# Mutating an antibody Fv against a Fictibacillus L,D-transpeptidase domain

A surface that mixes charged loops with exposed nonpolar side chains poses a chemical problem: a binder must cover the greasy patches while compensating every polar group it strips of water. Here an antibody Fv faced such a site on an L,D-transpeptidase (L,D-TPase) catalytic domain-containing protein from Fictibacillus.

Target sequence: MPAVIGKNGISPAKKEGDGKSPAGIYDIGRSFGTVKKPSGITLKYTKTDQYDYWVDDVTSKDYNKWIVYKGDPNKRWKSFERMQLEPLYHYGAVIEYNMDPIVKGDGSAIFFHVWRASDKPTAGCTATSKENVLQLLRWMDPSKKPVFIQGTEKQMKEMY

Starting design: VH: EVQLVQSGAEVKKPGESLKISCKGSGYTSTAYGIGWVRQMPGKGLEWMGMIIPVLDLTRYSPSFQGQVTISADKSITTAYLQWSSLKASDTAMYYCARLKLFNGLPYFDPWGQGTLVTVSS VL: DIVMTQTPLSSPVTLGQPASISCRSSQSLLLENVVNLLSWLQQRPGQPPRLLIYKASNRASGVPDRFSGSGAGTDFTLKISRVEAEDVGVYYCMQDLKRPFTFGGGTKVEIK

Folding the sequences together gives this model.
């Protein structure tokens, strides 16, 4: 299954804005998309709307969280993603990097989502074709506690 | 809420086998491992090895390679430390600790309450 | 193996006064110029170890803010800003950069 990762590669020592995808073992969080939940997905699924944000403001107590907010986000956060407006978030899931605990500045908004193209890297997320994203989301059974494992064999051997 | 509960204290004779357990509760993640640490009477801490069940991976400190077996059950909620033939020098407190993978990098939290193993003639 | 050296071996402290514990490693614990893989543990008398600090400076959940960690590379420090009676015990540094993971020899903190 072809996929693209952060433009600056895979690293176990990621920081906010470094263009790297995280190496390691991660839980899978909620799935999401801009459309009604496709059949066969048993993960928690959120159909995004205009009030769904992911906060990547390192100065905020909301850093690296999915926040539902009906006010003006520019008055609350210096930086955030509008989950509904990003075309690449048509389907996706949260990779639970830097979420237990959240450390400000260690990186945020790491998702598995639809790629722009097979030759276009991400800023840190992992992406593949729309069809492959759907196939993986349907394969994931929360009762079997799926995990996301990313890294080279050398990295995994050295880290663990 | 997150807890590691170890099996009770053991009094054994040299040459006997032993398997002690470490059961985790209060978390649903499988993105973790279990490490084992020895503390000999009046001494410091020694890392014995670890298991990361989701990777089917077991690692041993060179000092303990071949001396013990680390395993886990298929539910990955219980890890085990096992001797096939105990020695008097195995008398110690044994701790398990959850290998939490913070941003992919390991650290140990929480720790179990310990299992005292006494091996004497 | 990475050797971890702690000083002092014993630190008698007046209640309410600061304490400082040093840990040195035989090799740098800095991964990719970003993160130091050093933990601090507390072991109260008759109790298991408890994580205080991970990645050199991050307090674990439930650890009071009087505990702080600092340092980088090969030199690390644990500070207790105001020692309380419950802080009596042995403190260990631990590296988790390279297997085998190794501990310092411990520092006993006592009330004088």
């Amino acid at each position: 299954m072809p996929a693209v990762i952060g433009k600056n590669g895979i690293s176990p020592a990621k920081k906010e804005g470094d263009g790297k995808s995280p190496a390691g073992i991660y839980d899978i969080g909620r799935s999401f998309g801009t459309v009604k939940k496709p059949s066969g997905i048993t993960l928690k699924y959120t159909k995004t709307d205009q009030y769904d944000y992911w906060v990547d403001d390192v100065t905020s107590k909301d850093y690296n969280k999915w926040i539902v907010y009906k006010g003006d986000p520019n008055k609350r956060w210096k930086s955030f993603e509008r989950m509904q407006l990003e075309p690449l978030y048509h389907y996706g899931a949260v990779i639970e990097y830097n979420m237990d605990p959240i450390v400000k500045g260690d990186g945020s908004a790491i998702f598995f989502h639809v790629w722009r193209a097979s030759d276009k890297p991400t800023a840190g997320c992992t992406a593949t074709s729309k069809e492959n994203v759907l196939q993986l989301l349907r394969w994931m059974d929360p009762s079997k506690k799926p995990v996301f494992i990313q890294g080279t064999e050398k990295q995994m051997k050295e880290m663990y | 809420e997150v807890q590691l509960v170890q099996s009770g204290a053991e009094v054994k004779k040299p040459g006997e086998s032993l398997k002690i357990s470490c059961k985790g509760s209060g978390y649903t993640s499988t993105a973790y491992g279990i490490g084992w640490v020895r503390q000999m009477p009046g001494k410091g801490l020694e890392w014995m090895g670890m298991i990361i069940p989701v990777l089917d991976l077991t690692r041993y400190s060179p000092s303990f390679q071949g001396q013990v077996t680390i395993s886990a059950d298929k539910s990955i909620t219980t890890a085990y430390l096992q001797w096939s033939s105990l020695k008097a020098s195995d008398t110690a407190m044994y701790y398990c600790a959850r290998l939490k993978l913070f941003n992919g990098l390991p650290y140990f939290d929480p720790w179990g309450q310990g299992t005292l193993v006494t091996v004497s003639s | 193996d990475i050797v971890m050296t702690q000083t002092p071996l014993s630190s008698p402290v007046t209640l309410g006064q600061p304490a400082s514990i040093s840990c040195r490693s035989s090799q740098s614990l800095l991964l990719e110029n970003v993160v130091n893989l050093l933990s601090w543990l507390q072991q109260r008398p008759g109790q298991p170890p408890r994580l205080l600090i991970y990645k050199a400076s991050n307090r674990a959940s439930g650890v009071p803010d009087r505990f702080s960690g600092s340092g980088a590379g090969t030199d690390f420090t644990l500070k207790i800003s105001r020692v309380e009676a419950e802080d009596v015990g042995v403190y260990y540094c631990m590296q988790d950069l390279k297997r085998p993971f190794t501990f310092g020899g411990g520092t006993k903190v006592e009330i004088k």

All structures and binding outcomes were predicted computationally, and none was measured. Binder residues are marked HC (heavy chain) or LC (light chain) and numbered sequentially along each chain; unmarked residues belong to the target.

## Variant 1

When HC T30→S, HC R59→Q and LC V34→K were introduced into the starting design, predicted binding declined. HC S30 and HC Q59 kept their hydrogen bonds to the backbones of K145 and Y160, respectively. However, the serine no longer packed against K145, and LC K34 gave up the valine's contacts with A13 and K15. Lost nonpolar contact plausibly contributed, and the starting design remained the running best.

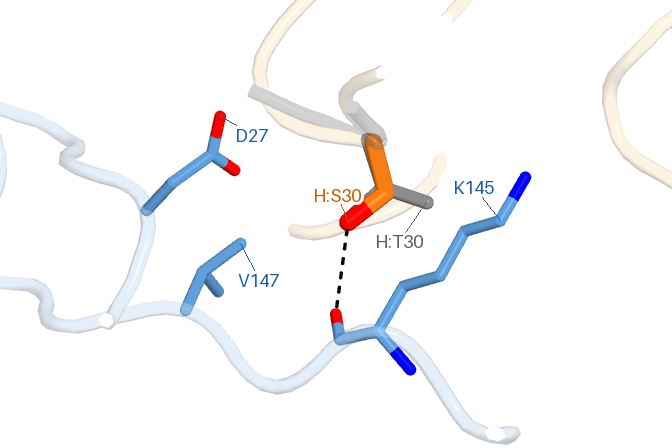
HC T30→S is shown with target D27, K145 and V147, the old side chain gray, the new one orange and the target residues blue. Each close-up shows one of several predicted models, with close polar atoms joined by dashes; a bond that most other predictions lack is treated as absent in the text.

## Variant 2

When HC G104→D and LC Y54→Q were modeled, the complex was destabilized, and neither was kept. The CDR-H3 glycine had grazed A23, G24, Y26, M159 and Y160, whereas aspartate brushed only Y26. The framework glutamine lost tyrosine's faint contacts with P101 and V103. A carboxylate may have been poorly accommodated in the glycine's largely nonpolar surroundings.

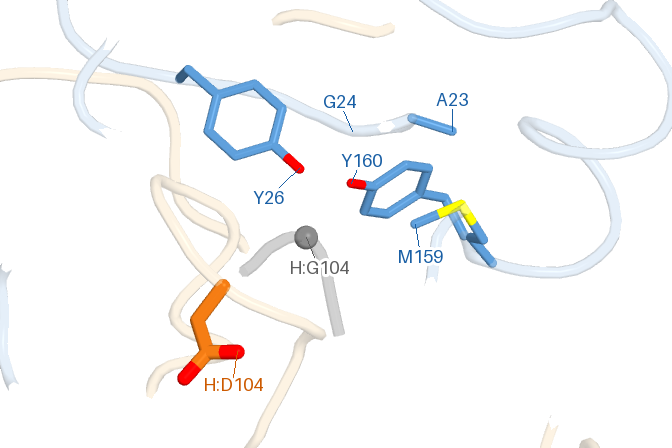
HC G104→D is shown with target A23, G24, Y26, M159 and Y160.

## Variant 3

For HC S29→K with HC T30→I, the computed result was tighter binding. In CDR-H1, lysine exchanged serine's hydrogen bond to D27 for packing there and a salt bridge to E96. Isoleucine lost threonine's bond to the K145 backbone but covered both K145 and V147, while its own backbone bonded to D27. Charge pairing and broader nonpolar contact may both have helped, and the pair was carried forward.

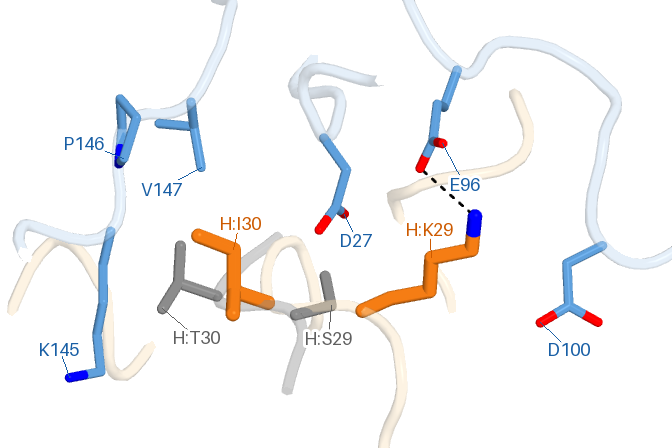
HC S29→K and HC T30→I appear with target D27, E96, K145 and V147.

## Variant 4

With HC P106→W and LC V34→I, predicted affinity went up. The CDR-H3 proline had made no lasting contact, but tryptophan lay against Y160 and hydrogen-bonded to the M159 backbone, as suits a broad ring bearing an NH donor. LC I34 preserved valine's contacts with A13 and K15. Both mutations joined the running best, their separate contributions unresolved.

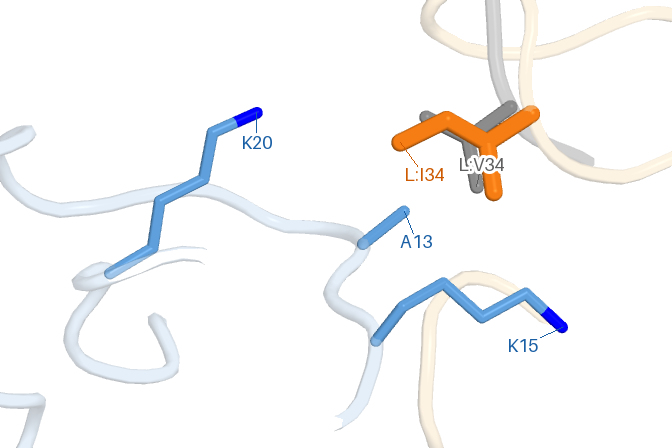
LC V34→I is drawn with target A13, K15 and K20.

## Variant 5

Against the running best, the variant carrying HC R59→I and LC I34→Y ranked far lower for predicted binding and was discarded. HC I59 in CDR-H2 still touched Y160 but could not donate arginine's hydrogen bond to its backbone. The bulkier LC Y34 retained K15 and lost A13. Either loss could have mattered.

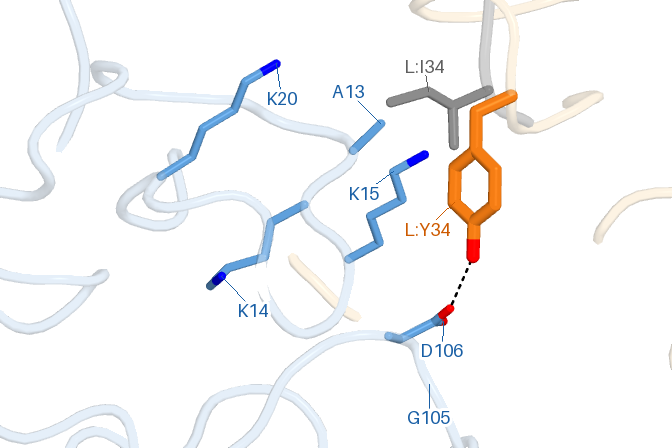
LC I34→Y is shown with target A13, K14 and K15.

## Variant 6

With HC R59→K and LC R99→G, the modeled association seemed to deteriorate, so neither was adopted. Lysine reproduced both of arginine's interactions with Y160, while glycine removed only glancing CDR-L3 contacts with K157 through Y160. The salt bridge to D100 passed from HC R98 to HC K100. These modest changes did not clearly explain the decline.

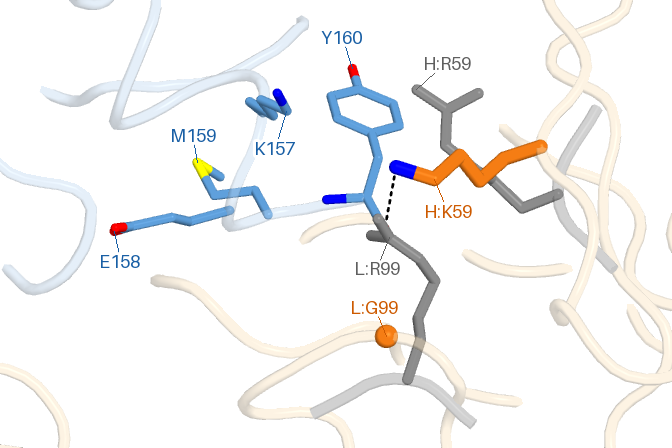
HC R59→K and LC R99→G appear with target K157, E158, M159 and Y160.

## Variant 7

When HC K29→R and HC F102→N were introduced, predicted binding held about steady. Arginine kept the E96 salt bridge and added one to D100. In CDR-H3, asparagine traded phenylalanine's packing against Y97, N98, V103 and D106 for hydrogen bonds to the D100 and P101 backbones. Polar gains may have offset the lost packing, and the running best was unchanged.

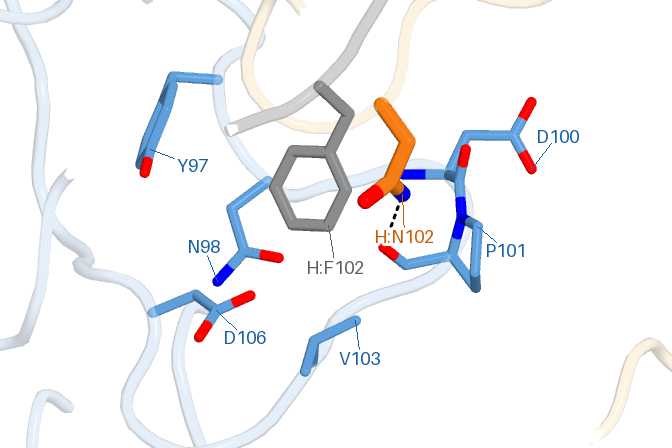
HC F102→N is drawn with target Y97, N98, D100, P101, V103 and D106.

## Variant 8

When HC F102→N, HC Y107→R and LC L31→V were modeled together, the complex was stabilized. The direct contacts did not explain this: HC N102 merely skimmed D100 and P101, HC R107 rested on P101 as tyrosine had, and LC V31 touched A13 less than leucine had. The benefit may have been indirect, since LC E32 gained a salt bridge to K20 and LC I34 reached K14. All three mutations were carried forward.

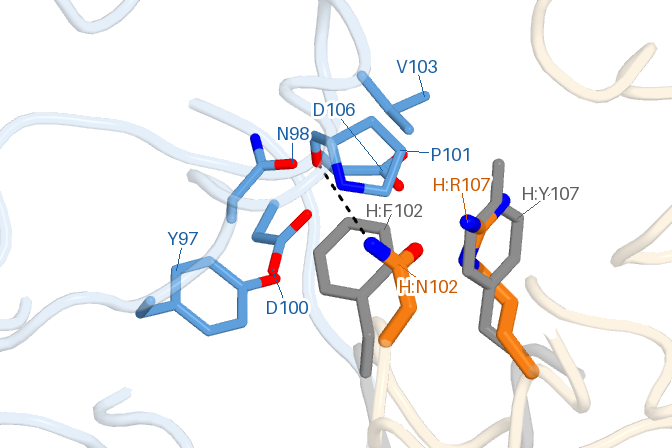
HC F102→N and HC Y107→R are shown with target D100, P101 and V103.

## Variant 9

The computation for HC I30→T and LC R99→L gave much weaker binding, and both were rejected. Threonine added a hydrogen bond to D27 but lost contact with V147. Leucine lay against Y160 but could not replace the bonds that LC R99 made to the K157 and Y160 backbones in the running best. One or both exchanges between polar and nonpolar contact were apparently costly.

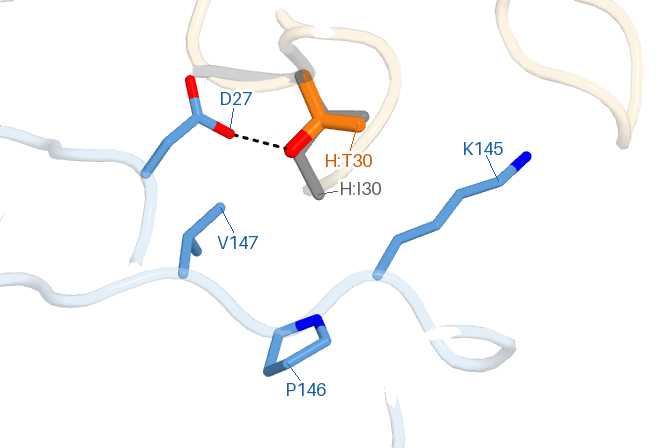
HC I30→T appears with target D27, K145, P146 and V147.

## Variant 10

For HC K29→S with HC A31→I, predicted affinity was essentially flat. Serine surrendered the E96 salt bridge for a hydrogen bond to D27, while isoleucine extended alanine's contacts with I25, Y26 and D27 to V147. Meanwhile, HC V54 lost V147 and HC I30 lost its backbone bond to D27. Gains and losses may have cancelled, and the running best stood.

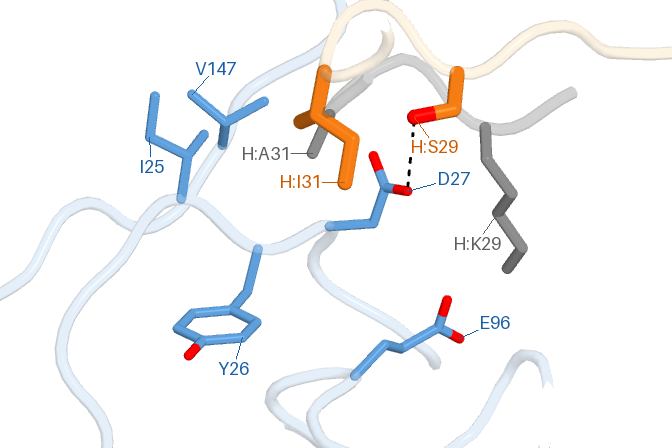
HC K29→S and HC A31→I are drawn with target I25, Y26, D27, E96 and V147.

## Variant 11

Compared with the running best, the variant combining HC N103→W and LC E32→F ranked lower for predicted binding and was set aside. Asparagine had hydrogen-bonded to Y97 and the K14 backbone; tryptophan instead leaned on P12 and M159. Phenylalanine kept glutamate's contacts with P12 and A13 but forfeited the K20 salt bridge. Aromatic bulk seemed a poor substitute for these matched polar interactions.

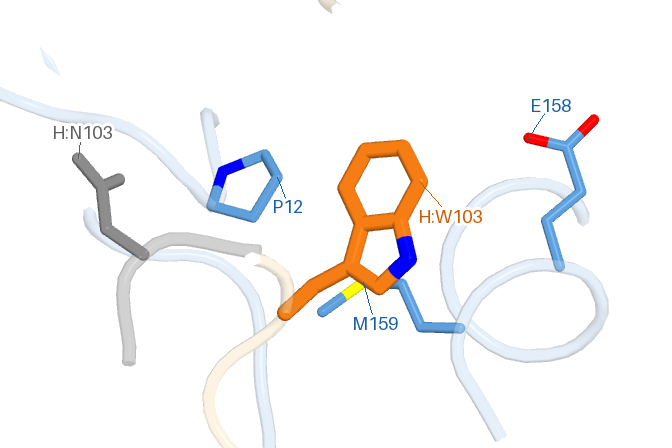
HC N103→W is shown with target P12, E158 and M159, the old binder overlaid on the new pose.

## Variant 12

With HC L55→A and LC N58→F, the predicted association appeared to weaken, and neither was retained. The CDR-H2 leucine had covered the strand residues I25 and I149, whereas alanine scarcely reached I25. Phenylalanine in CDR-L2 made firmer contact with V103 than asparagine had, but this probably failed to repay the uncovering of a hydrophobic patch.

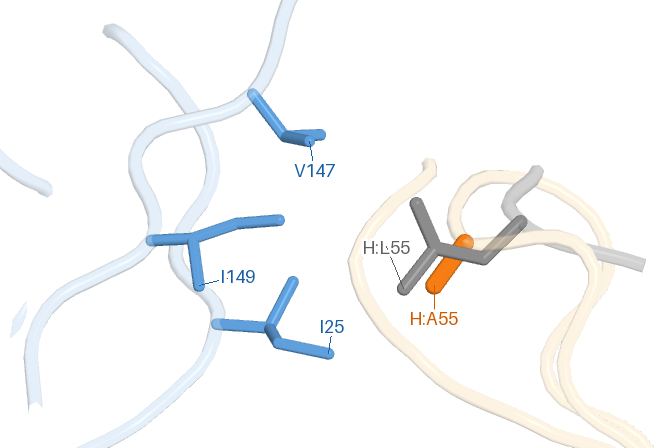
HC L55→A appears with target I25, V147 and I149.

## Variant 13

When HC I52→L, HC R59→F and HC R107→I were introduced, predicted binding fell sharply, leaving the running best in place. HC L52 and HC F59 still met Y160, and HC I107 still met P101. As in variant 5, however, the hydrogen bond from HC R59 to the Y160 backbone disappeared. That loss, or the removal of two positive charges, may have contributed.

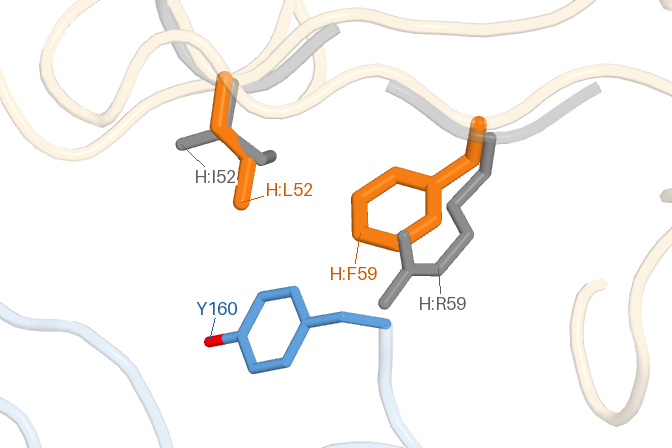
HC I52→L and HC R59→F are drawn with target Y160.

## Variant 14

When HC I30→T, HC N102→H and HC R107→Y were modeled, the complex was strongly destabilized, and none was kept. Histidine packed against P101 and V103 and bonded to the P101 backbone. Against these gains, threonine again lost V147, tyrosine only grazed D100 and P101, and the salt bridges from HC R98 to D100 and HC K100 to D27 disappeared.

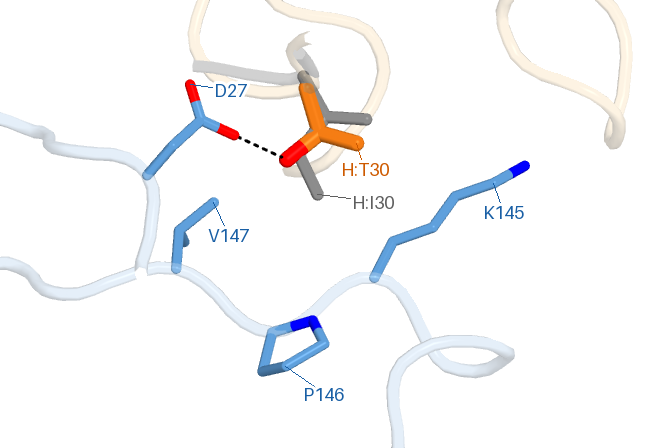
HC I30→T is shown with target D27, K145, P146 and V147.

## Variant 15

For HC I30→T and HC R107→Y alone, computed binding was also much weaker than that of the running best. Contact with V147 and P101 diminished as before, and the same salt bridges broke. The histidine of variant 14 was therefore unnecessary for a large decline. These two reversions could not be separated, and both were discarded.

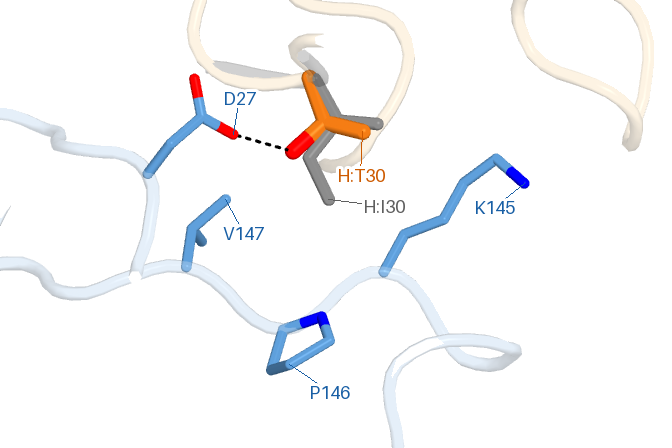
HC I30→T is drawn with target D27, K145, P146 and V147.

## Variant 16

With HC K29→S and HC N102→F, predicted affinity went down, and the pair was dropped. Serine again replaced the E96 salt bridge with a bond to D27. Phenylalanine settled against N98, P101 and V103, touching more than asparagine had, while neighboring HC N103 lost its packing with D106. Since the serine had been tolerated in variant 10, either it had been compensated there or the phenylalanine was unfavorable here.

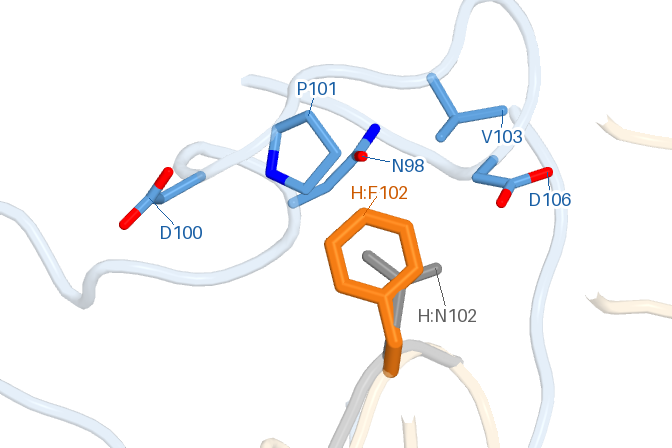
HC N102→F appears with target N98, P101, V103 and D106.

## Variant 17

Benchmarked against the running best, the variant with HC L55→Y, HC R59→I and LC R99→L ranked far lower for predicted binding and was rejected. Its pose was too uncertain for new contacts to be assigned. Chemically, neither aliphatic replacement could supply the arginines' hydrogen bonds to the target backbone at K157 and Y160, and tyrosine may have fitted poorly over I25 and I149.

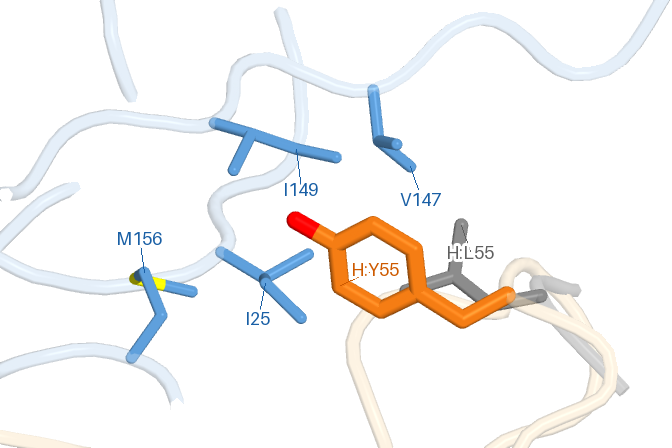
HC L55→Y is shown with target I25, V147, I149 and M156, the variant overlaid on the earlier design's pose.

## The resulting design and the preferences of the site

Variant 8 was the overall best, with a confidently modeled interface and far better predicted binding than the starting design. It carried HC S29→K, HC T30→I, HC F102→N, HC P106→W, HC Y107→R, LC L31→V and LC V34→I.

Final design: VH: EVQLVQSGAEVKKPGESLKISCKGSGYTKIAYGIGWVRQMPGKGLEWMGMIIPVLDLTRYSPSFQGQVTISADKSITTAYLQWSSLKASDTAMYYCARLKLNNGLWRFDPWGQGTLVTVSS VL: DIVMTQTPLSSPVTLGQPASISCRSSQSLLVENIVNLLSWLQQRPGQPPRLLIYKASNRASGVPDRFSGSGAGTDFTLKISRVEAEDVGVYYCMQDLKRPFTFGGGTKVEIK

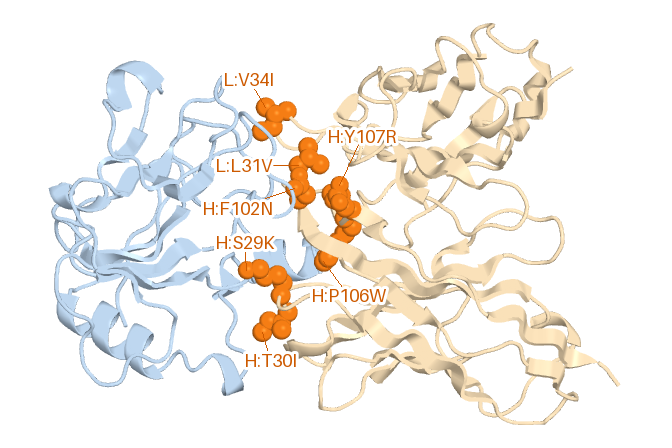
The whole final complex is shown with the target pale blue, the binder pale orange and side chains differing from the start as orange spheres.

Because mutations were always made in combination, preferences at single positions remained inferences. The predictions favored aliphatic side chains over the nonpolar patches: HC I30 on V147 and K145, HC L55 on I25 and I149, and LC I34 along A13 to K15. Around K157 to Y160, they favored packing combined with hydrogen-bond donors to the target backbone, supplied by HC W106, HC R59 and LC R99.

Along the loops, the favored design paired charges, with HC K29 facing E96, HC R98 facing D100, HC K100 facing D27, LC E32 facing K20 and LC K55 facing D106. It also placed HC R107 against P101, and kept a compact polar HC N103 and a minimal HC G104.

The predictions argued most strongly against combinations that made HC R59 nonpolar or returned HC I30 to threonine. They also disfavored those that removed LC R99, shortened HC L55, put an acid in place of HC G104, or exchanged the polar contacts of HC N103 and LC E32 for aromatic bulk.